Client: The target is a YgiT-type zinc finger domain-containing protein.

Target sequence: MELKMTFCPFCQEKHEVELRWENEQYRFDEIVVVYPKAVYYCDRTNNEFVSAGLESDNEEAAYRAYLDQHGRVVADDFEENIVYEEL

Starting minibinder sequence: MSRRLRRKILREIAKVLYLDYGGDLSAKIKIEITVDGYDVIFMNGFDENNNIDPNTHNLLIMKGNKVILFDLPIRVVRKAIKEAKEEILSQ

The two are predicted to dock like this:
Amino acid sequence: MELKMTFCPFCQEKHEVELRWENEQYRFDEIVVVYPKAVYYCDRTNNEFVSAGLESDNEEAAYRAYLDQHGRVVADDFEENIVYEEL
Amino acid sequence: MSRRLRRKILREIAKVLYLDYGGDLSAKIKIEITVDGYDVIFMNGFDENNNIDPNTHNLLIMKGNKVILFDLPIRVVRKAIKEAKEEILSQ
Repeated sequence: MELKMTFCPFCQEKHEVELRWENEQYRFDEIVVVYPKAVYYCDRTNNEFVSAGLESDNEEAAYRAYLDQHGRVVADDFEENIVYEEL
Repeated sequence: MSRRLRRKILREIAKVLYLDYGGDLSAKIKIEITVDGYDVIFMNGFDENNNIDPNTHNLLIMKGNKVILFDLPIRVVRKAIKEAKEEILSQ
């Protein structure tokens, strides 16, 4: 268990929160990848958030998962989209 | 989150800091606005004893289940205020 002292937006004070990894979907246009999203978890409120640093790390991890699965992609026009199976 | 959206959010916060707080970062600050569908809270930073830390500020950006916390050093906030002031005065 990895702990971090940080401002918790749900408790509105600094306290220790837990660093956790969760599988999450990220959409690159028509392609969806699954990547290990890092979050801070507040066990006082059972809520999660990310810092700016974690947000940047998560975006990089999603992009690496994309490259590992699909090879290089032209970065122009990257947009966040969600693909659902309709059935 | 895009760099353009982060800059836009910080600019809107900086406008409020200039217009409503006179750029006085020593005050007790809490600003709540909405920008492009994102809920934004800007407030003082805090030290380990939960006293106000004059050298940092918290910027919270939220949409749906997404909650992102930025720990902003005072130099970043002061630069944003200067740029907002220039924009407002040029209108």

Consultant: Every structure and outcome here reflects a computed view of the interface, not a laboratory measurement.

Client: What would you expect if F70L were applied to the binder?

Consultant: Expect much weaker binding, likely. In the parent, meaning the best design so far, Phe70 sits on the binder's fourth strand and rests against Ala52 in a target helix. With leucine, no reliable bound arrangement emerges. The broad ring may cover the small alanine in a way that leucine cannot. Phe70 stays.

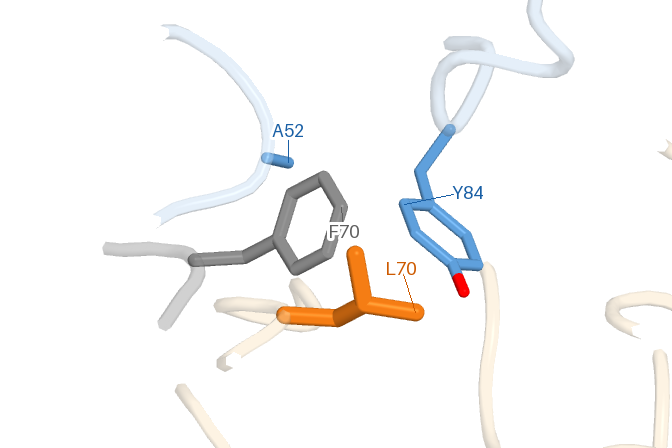
F70L beside target Ala52 and Tyr84, with the old side chain gray, the new one orange and target residues blue. Each close-up shows one of several predicted models, with close polar atoms joined by dashes; the text counts only contacts that most of the models share.

Client: Does binding survive K66E intact?

Consultant: No, it is predicted to weaken. The binder's Lys66, also on the fourth strand, has no lasting contact with the target. Glutamate puts a negative charge near the target's Glu55, so repulsion is a plausible cause. The starting design remains the parent.

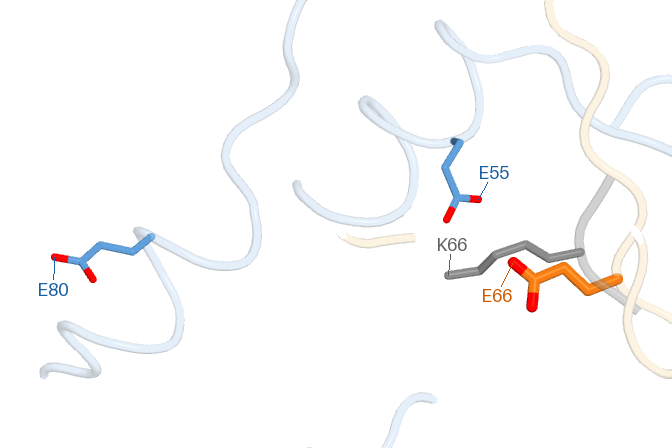
K66E with target Glu55 and Glu80.

Client: Is binding preserved, improved, or reduced following L69Y?

Consultant: Greatly reduced, in the prediction. On the binder's fourth strand, Leu69 nestles against target Phe7 and Phe49, while its backbone hydrogen-bonds to those of target Val50 and Ala52. The tyrosine variant cannot be placed with confidence, perhaps because its hydroxyl is costly to bury in this nonpolar patch. The mutation is dropped.

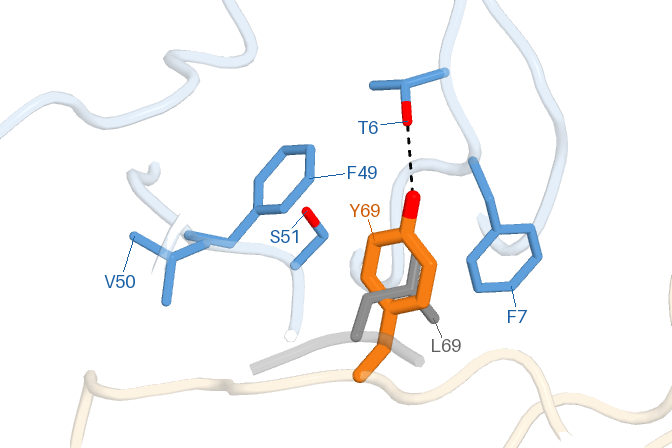
L69Y among target Thr6, Phe7, Phe49, Val50 and Ser51.

Client: If the K66Y variant were made, would it lose grip on the target?

Consultant: No, its predicted grip tightens. Where lysine has no steady partner, the binder's Tyr66 lies against target Glu55 and hydrogen-bonds to it. Tyrosine probably suits glutamate by offering a ring for its carbon stem and a donor for its carboxylate. Elsewhere, binder Ile68 gains contact with target Ser51, and binder Met1 loses a backbone hydrogen bond to target Glu59. This variant becomes the parent.

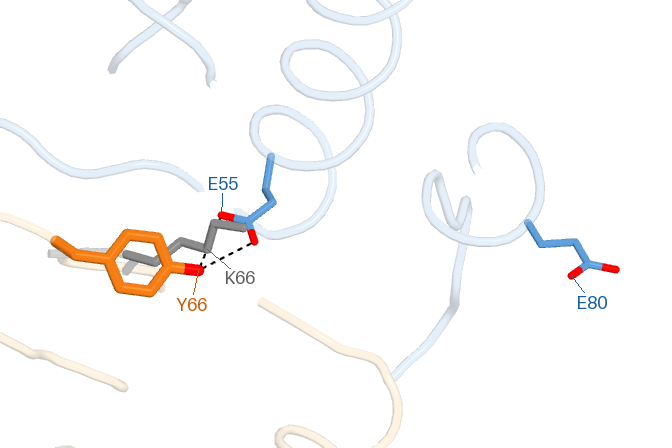
K66Y with target Glu55 and Glu80.

Client: What would you expect from R3K on that parent?

Consultant: Expect weaker binding, likely. Arg3, in the binder's first helix, forms a salt bridge with target Glu85, whereas lysine only grazes target Asn81. The charge is the same, so arginine's longer reach and forked tip may be what matter. Arg3 is kept.

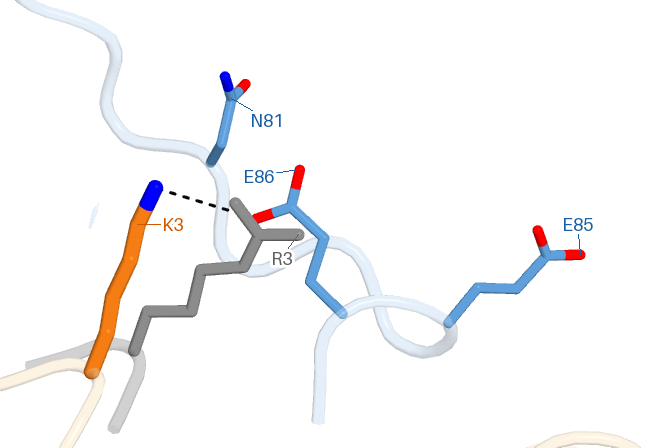
R3K with target Asn81, Glu85 and Glu86.

Client: Does binding come through D71E intact?

Consultant: Yes, and it is predicted to improve greatly. Asp71, on the binder's fourth strand, makes no stable target contact, and glutamate just brushes target Thr6 and Phe7. That hardly explains so large a gain, but contacts also appear elsewhere: binder Lys30 hydrogen-bonds to target Gln12, binder Leu60 meets target Phe7, and binder Val67 meets target Pro9. The whole interface may settle more closely. The new parent carries K66Y and D71E.

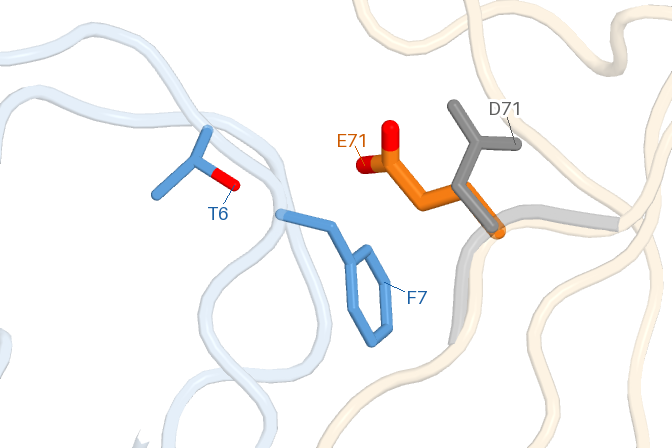
D71E with target Thr6 and Phe7.

Client: Is binding preserved, improved, or reduced after I68W?

Consultant: Sharply reduced, as modelled. The binder's Ile68, on the fourth strand, fits against target Val50, Ser51 and Glu55. With tryptophan there is no convincing complex, which suggests that the double ring is too bulky for the space. Ile68 stays.

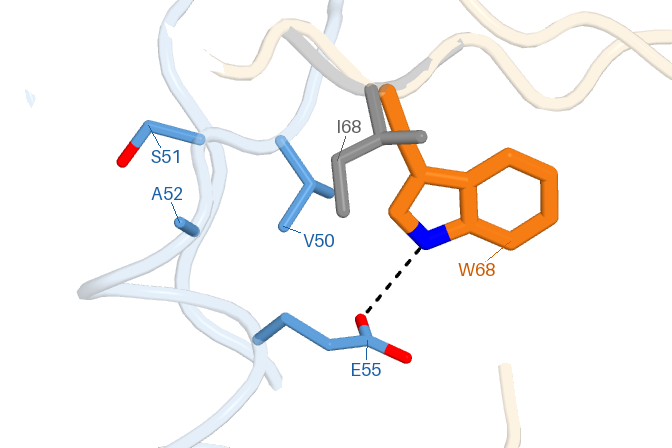
I68W among target Val50, Ser51, Ala52 and Glu55.

Client: Would the N50G variant lose grip on the target?

Consultant: Yes, its predicted grip loosens a great deal. Asn50, in a binder loop, leans on target Glu13 and Lys14 and hydrogen-bonds to that lysine's backbone. Glycine keeps none of this, and binder Leu60 and Val67 lose touch with target Phe7 and Pro9, respectively. Removing the side chain probably frees the loop from an anchor. The parent is unchanged.

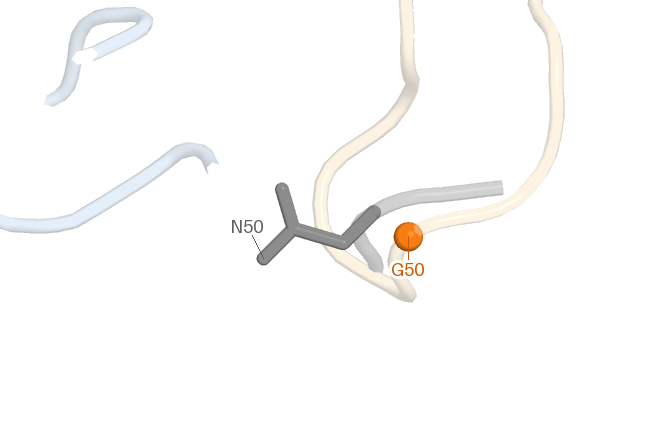
N50G, with the old binder laid onto the new pose and no target residue near enough to draw.

Client: What would you expect if D47N were applied?

Consultant: Expect weaker binding, probably. The binder's loop residue Asp47 only skims target Lys14, and asparagine does the same, although binder Leu60 loses its contact with target Phe7. The local contacts explain little; one possibility is that neutralizing the aspartate removes a loose attraction to the lysine. Asp47 is retained.

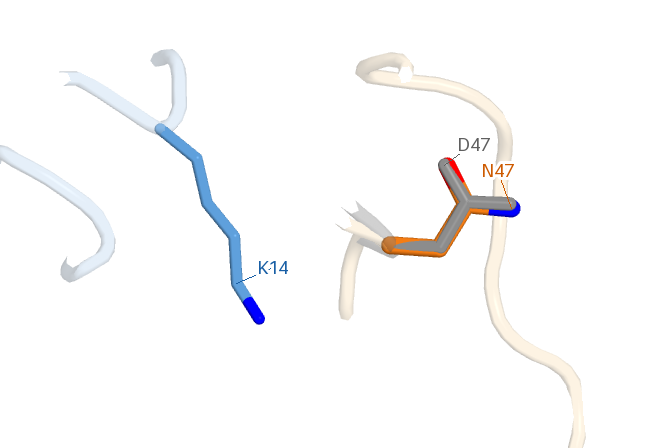
D47N near target Lys14, with the old binder laid onto the new pose.

Client: Does binding survive the reversal Y66K intact?

Consultant: No, it is predicted to weaken severely. In this parent, lysine forms a salt bridge with target Glu55, replacing the tyrosine's hydrogen bond and packing. Meanwhile, binder Met1 loses its backbone hydrogen bond to that glutamate, and binder Leu60 and Ile68 part from target Phe7 and Ser51, respectively. An opposite charge apparently cannot make up for the ring's fit. Tyr66 stays.

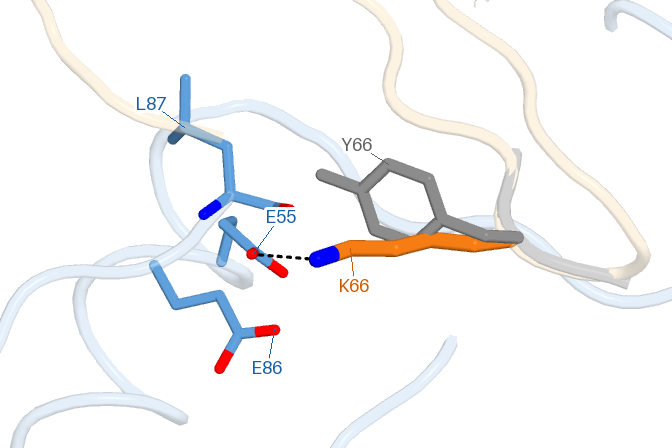
Y66K with target Glu55, Glu86 and Leu87.

Client: Is binding preserved, improved, or reduced with I68V?

Consultant: Reduced, by the prediction. Valine keeps isoleucine's branching near the backbone but is one carbon smaller. It still touches target Val50, yet no longer reaches target Ser51 or Glu55, so that carbon seems to fill useful space. The parent keeps Ile68.

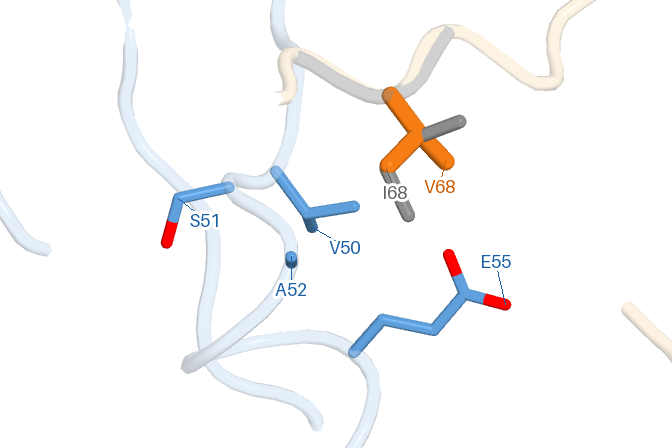
I68V among target Val50, Ser51, Ala52 and Glu55, with the old binder laid onto the new pose.

Client: If the I41Y variant were made, would its hold slip?

Consultant: Yes, its hold is expected to loosen. Ile41, on the binder's second strand, makes glancing contact with target Gln12, while tyrosine finds no consistent partner. Binder Lys30 also loses its hydrogen bond to Gln12, and binder Leu60 and Val67 leave target Phe7 and Pro9, respectively. The larger ring may disturb how its neighbors sit. The mutation is set aside.

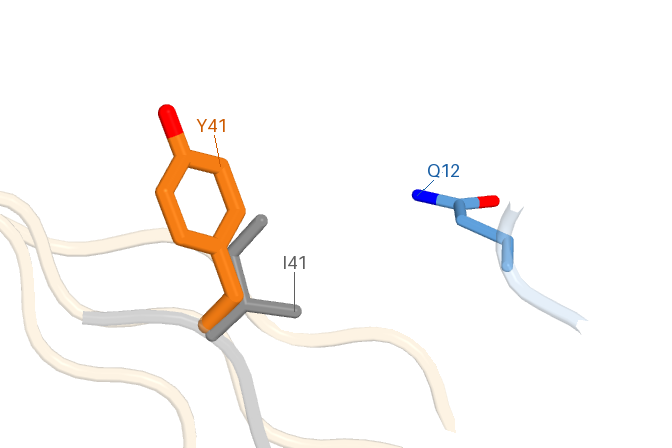
I41Y with target Gln12.

Client: What would you expect from D47E?

Consultant: Expect far weaker binding, likely. Binder Asp47 has only a light touch on target Lys14, yet with glutamate no dependable complex is predicted. That contact cannot account for the drop. Since asparagine also fares worse, the loop may need both aspartate's charge and its short length to hold its shape. Asp47 stays.

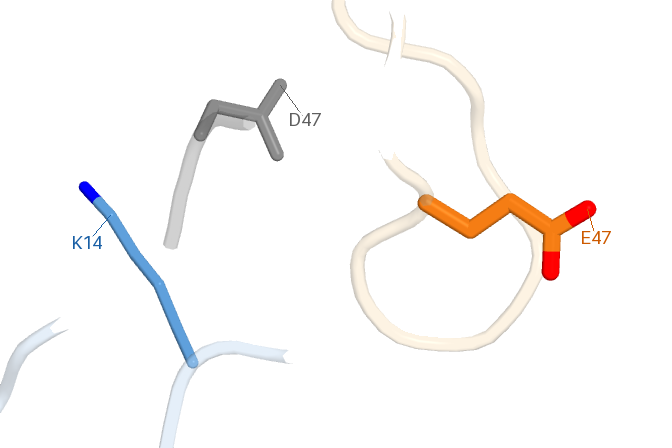
D47E near target Lys14, with the variant laid onto the parent's pose.

Client: Does binding stay intact with E71R?

Consultant: No, predicted binding falls steeply. The binder's Glu71 lies at the fringe of target Thr6 and Phe7, and the arginine variant has no well-defined position on the target. A longer, positive side chain may crowd this edge or be repelled by target Lys14, though the contacts do not settle the cause. Glu71 is kept.

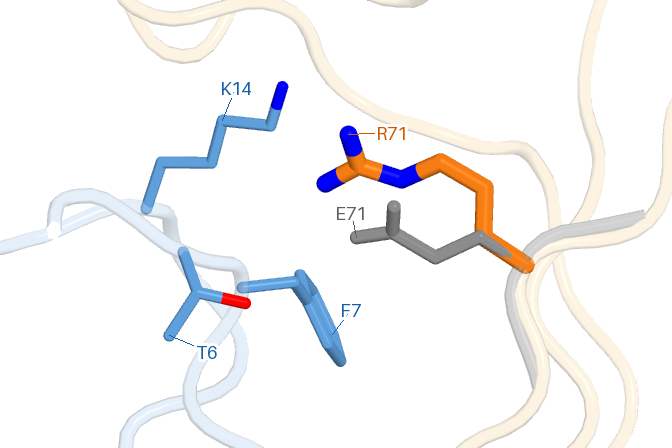
E71R near target Thr6, Phe7 and Lys14, with the variant laid onto the parent's pose.

Client: Is binding preserved, improved, or reduced following I68M?

Consultant: Greatly reduced, as computed. Methionine touches the same target residues as isoleucine, Val50, Ser51 and Glu55, and binder Glu71 even gains a hydrogen bond to target Thr6, so the contacts leave this unexplained. Isoleucine is stiffer and favors strands, and alongside the valine and tryptophan results, this suggests that both shape and size count here. Ile68 remains.

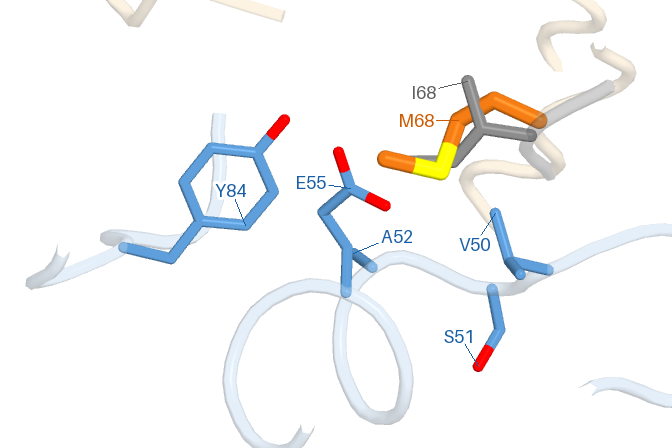
I68M among target Val50, Ser51, Ala52, Glu55 and Tyr84.

Client: Would N50Y cost the binder its grip?

Consultant: Yes, its modelled grip becomes much looser. The binder's Asn50 tucks against target Glu13 and Lys14 and bonds to the latter's backbone, whereas the tyrosine variant yields no trustworthy placement. Tyrosine can hydrogen-bond too, but its hydroxyl probably sits too far out to stand in for a compact amide. The parent stands.

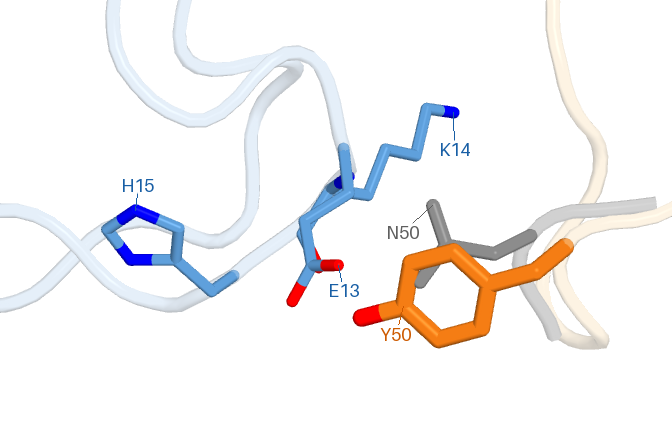
N50Y near target Glu13, Lys14 and His15, with the variant laid onto the parent's pose.

Client: What would you expect if L69F were applied?

Consultant: Expect stronger binding, probably. The binder's Phe69 keeps leucine's contacts with target Phe7 and Phe49 and its backbone bonds to target Val50 and Ala52, and it also reaches target Pro9 and Ser51. Binder Met43 picks up contact with target Gln12. The ring appears to fill the patch more fully, which points to the hydroxyl as the trouble with L69Y, although that variant has an earlier parent. L69F is carried forward.

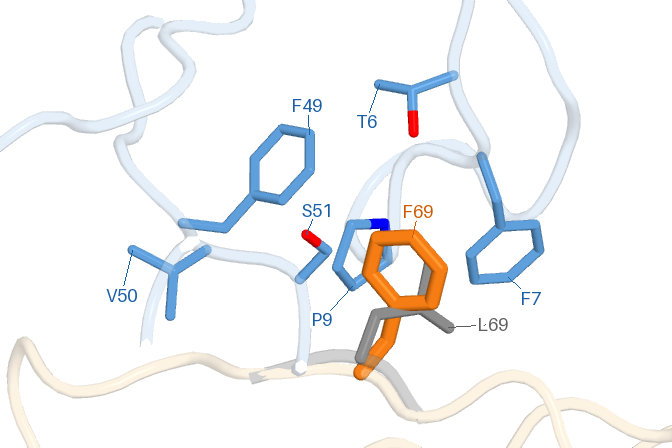
L69F among target Thr6, Phe7, Pro9, Phe49, Val50 and Ser51, with the old binder laid onto the new pose.

Client: Does binding survive F69G intact?

Consultant: No, it is predicted to weaken drastically. Glycine retains the backbone bonds to target Val50 and Ala52 but gives up the packing against target Phe7, Pro9, Phe49 and Ser51. Backbone pairing alone seems insufficient without a side chain covering that surface. Phe69 stays.

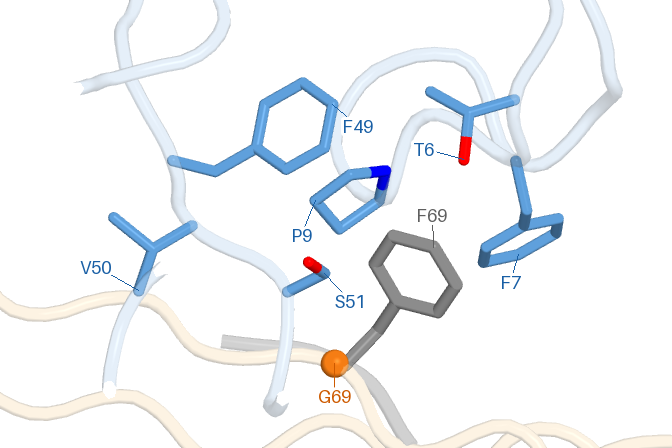
F69G among target Thr6, Phe7, Pro9, Phe49, Val50 and Ser51.

Client: Is binding preserved, improved, or reduced after N50D?

Consultant: Much reduced, in the prediction. The binder's Asn50 contacts target Glu13 and Lys14, but with aspartate the complex is no longer confidently defined. Although similar in size, aspartate lacks the amide's hydrogen-bond donor and brings a negative charge beside Glu13. Either could undo the link to the target's backbone at Lys14. Asn50 is kept.

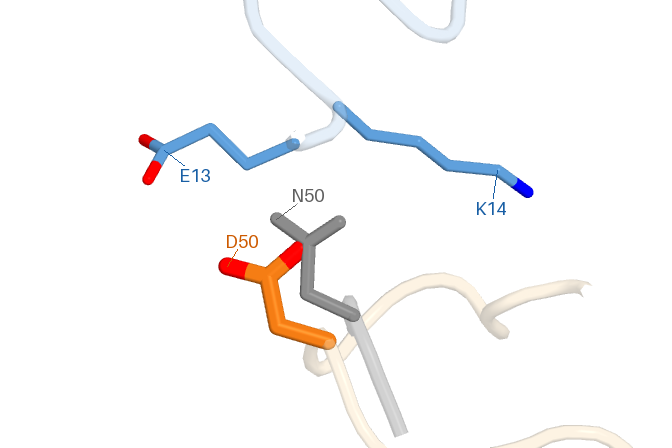
N50D with target Glu13 and Lys14.

Client: Which variant ranks highest overall?

Consultant: The one combining K66Y, D71E and L69F. Its interface is predicted with confidence, and it ranks far above the starting design.

Its sequence: MSRRLRRKILREIAKVLYLDYGGDLSAKIKIEITVDGYDVIFMNGFDENNNIDPNTHNLLIMKGNYVIFFELPIRVVRKAIKEAKEEILSQ

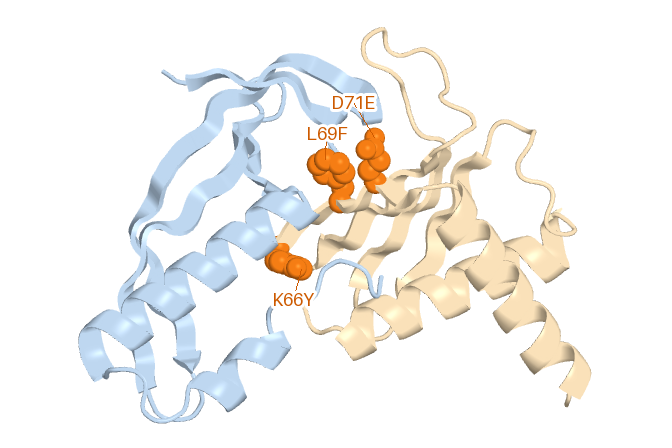
The whole final complex, with the target pale blue, the binder pale orange and the side chains from K66Y, L69F and D71E as orange spheres.

Client: What does this target want from a binder?

Consultant: The predictions favor a fourth strand that pairs with the target's backbone, through binder Val67 and Phe69, and carries closely fitting side chains. That means tyrosine at 66 against target Glu55, isoleucine at 68 over target Val50 and Ser51, phenylalanine at 69 in the patch around target Phe7, Pro9 and Phe49, and phenylalanine at 70 on target Ala52. Binder Phe46, Asn58 and Leu60 also surround target Phe7, though no variant probes them.

Around that core, they favor asparagine at binder position 50, bonded to the backbone of target Lys14, and arginine at 3. They also prefer glutamate at 71, aspartate at 47 and isoleucine at 41, so a lightly touching position is not necessarily free to change.

They disfavor either charge tried at 66, tyrosine or glycine at 69, leucine at 70, arginine at 71, and a smaller, bulkier or more flexible residue at 68. At 50, avoid removing, enlarging or charging the amide side chain. Even conservative swaps can sharply reduce predicted binding, and a new salt bridge or hydrogen bond does not guarantee a better fit.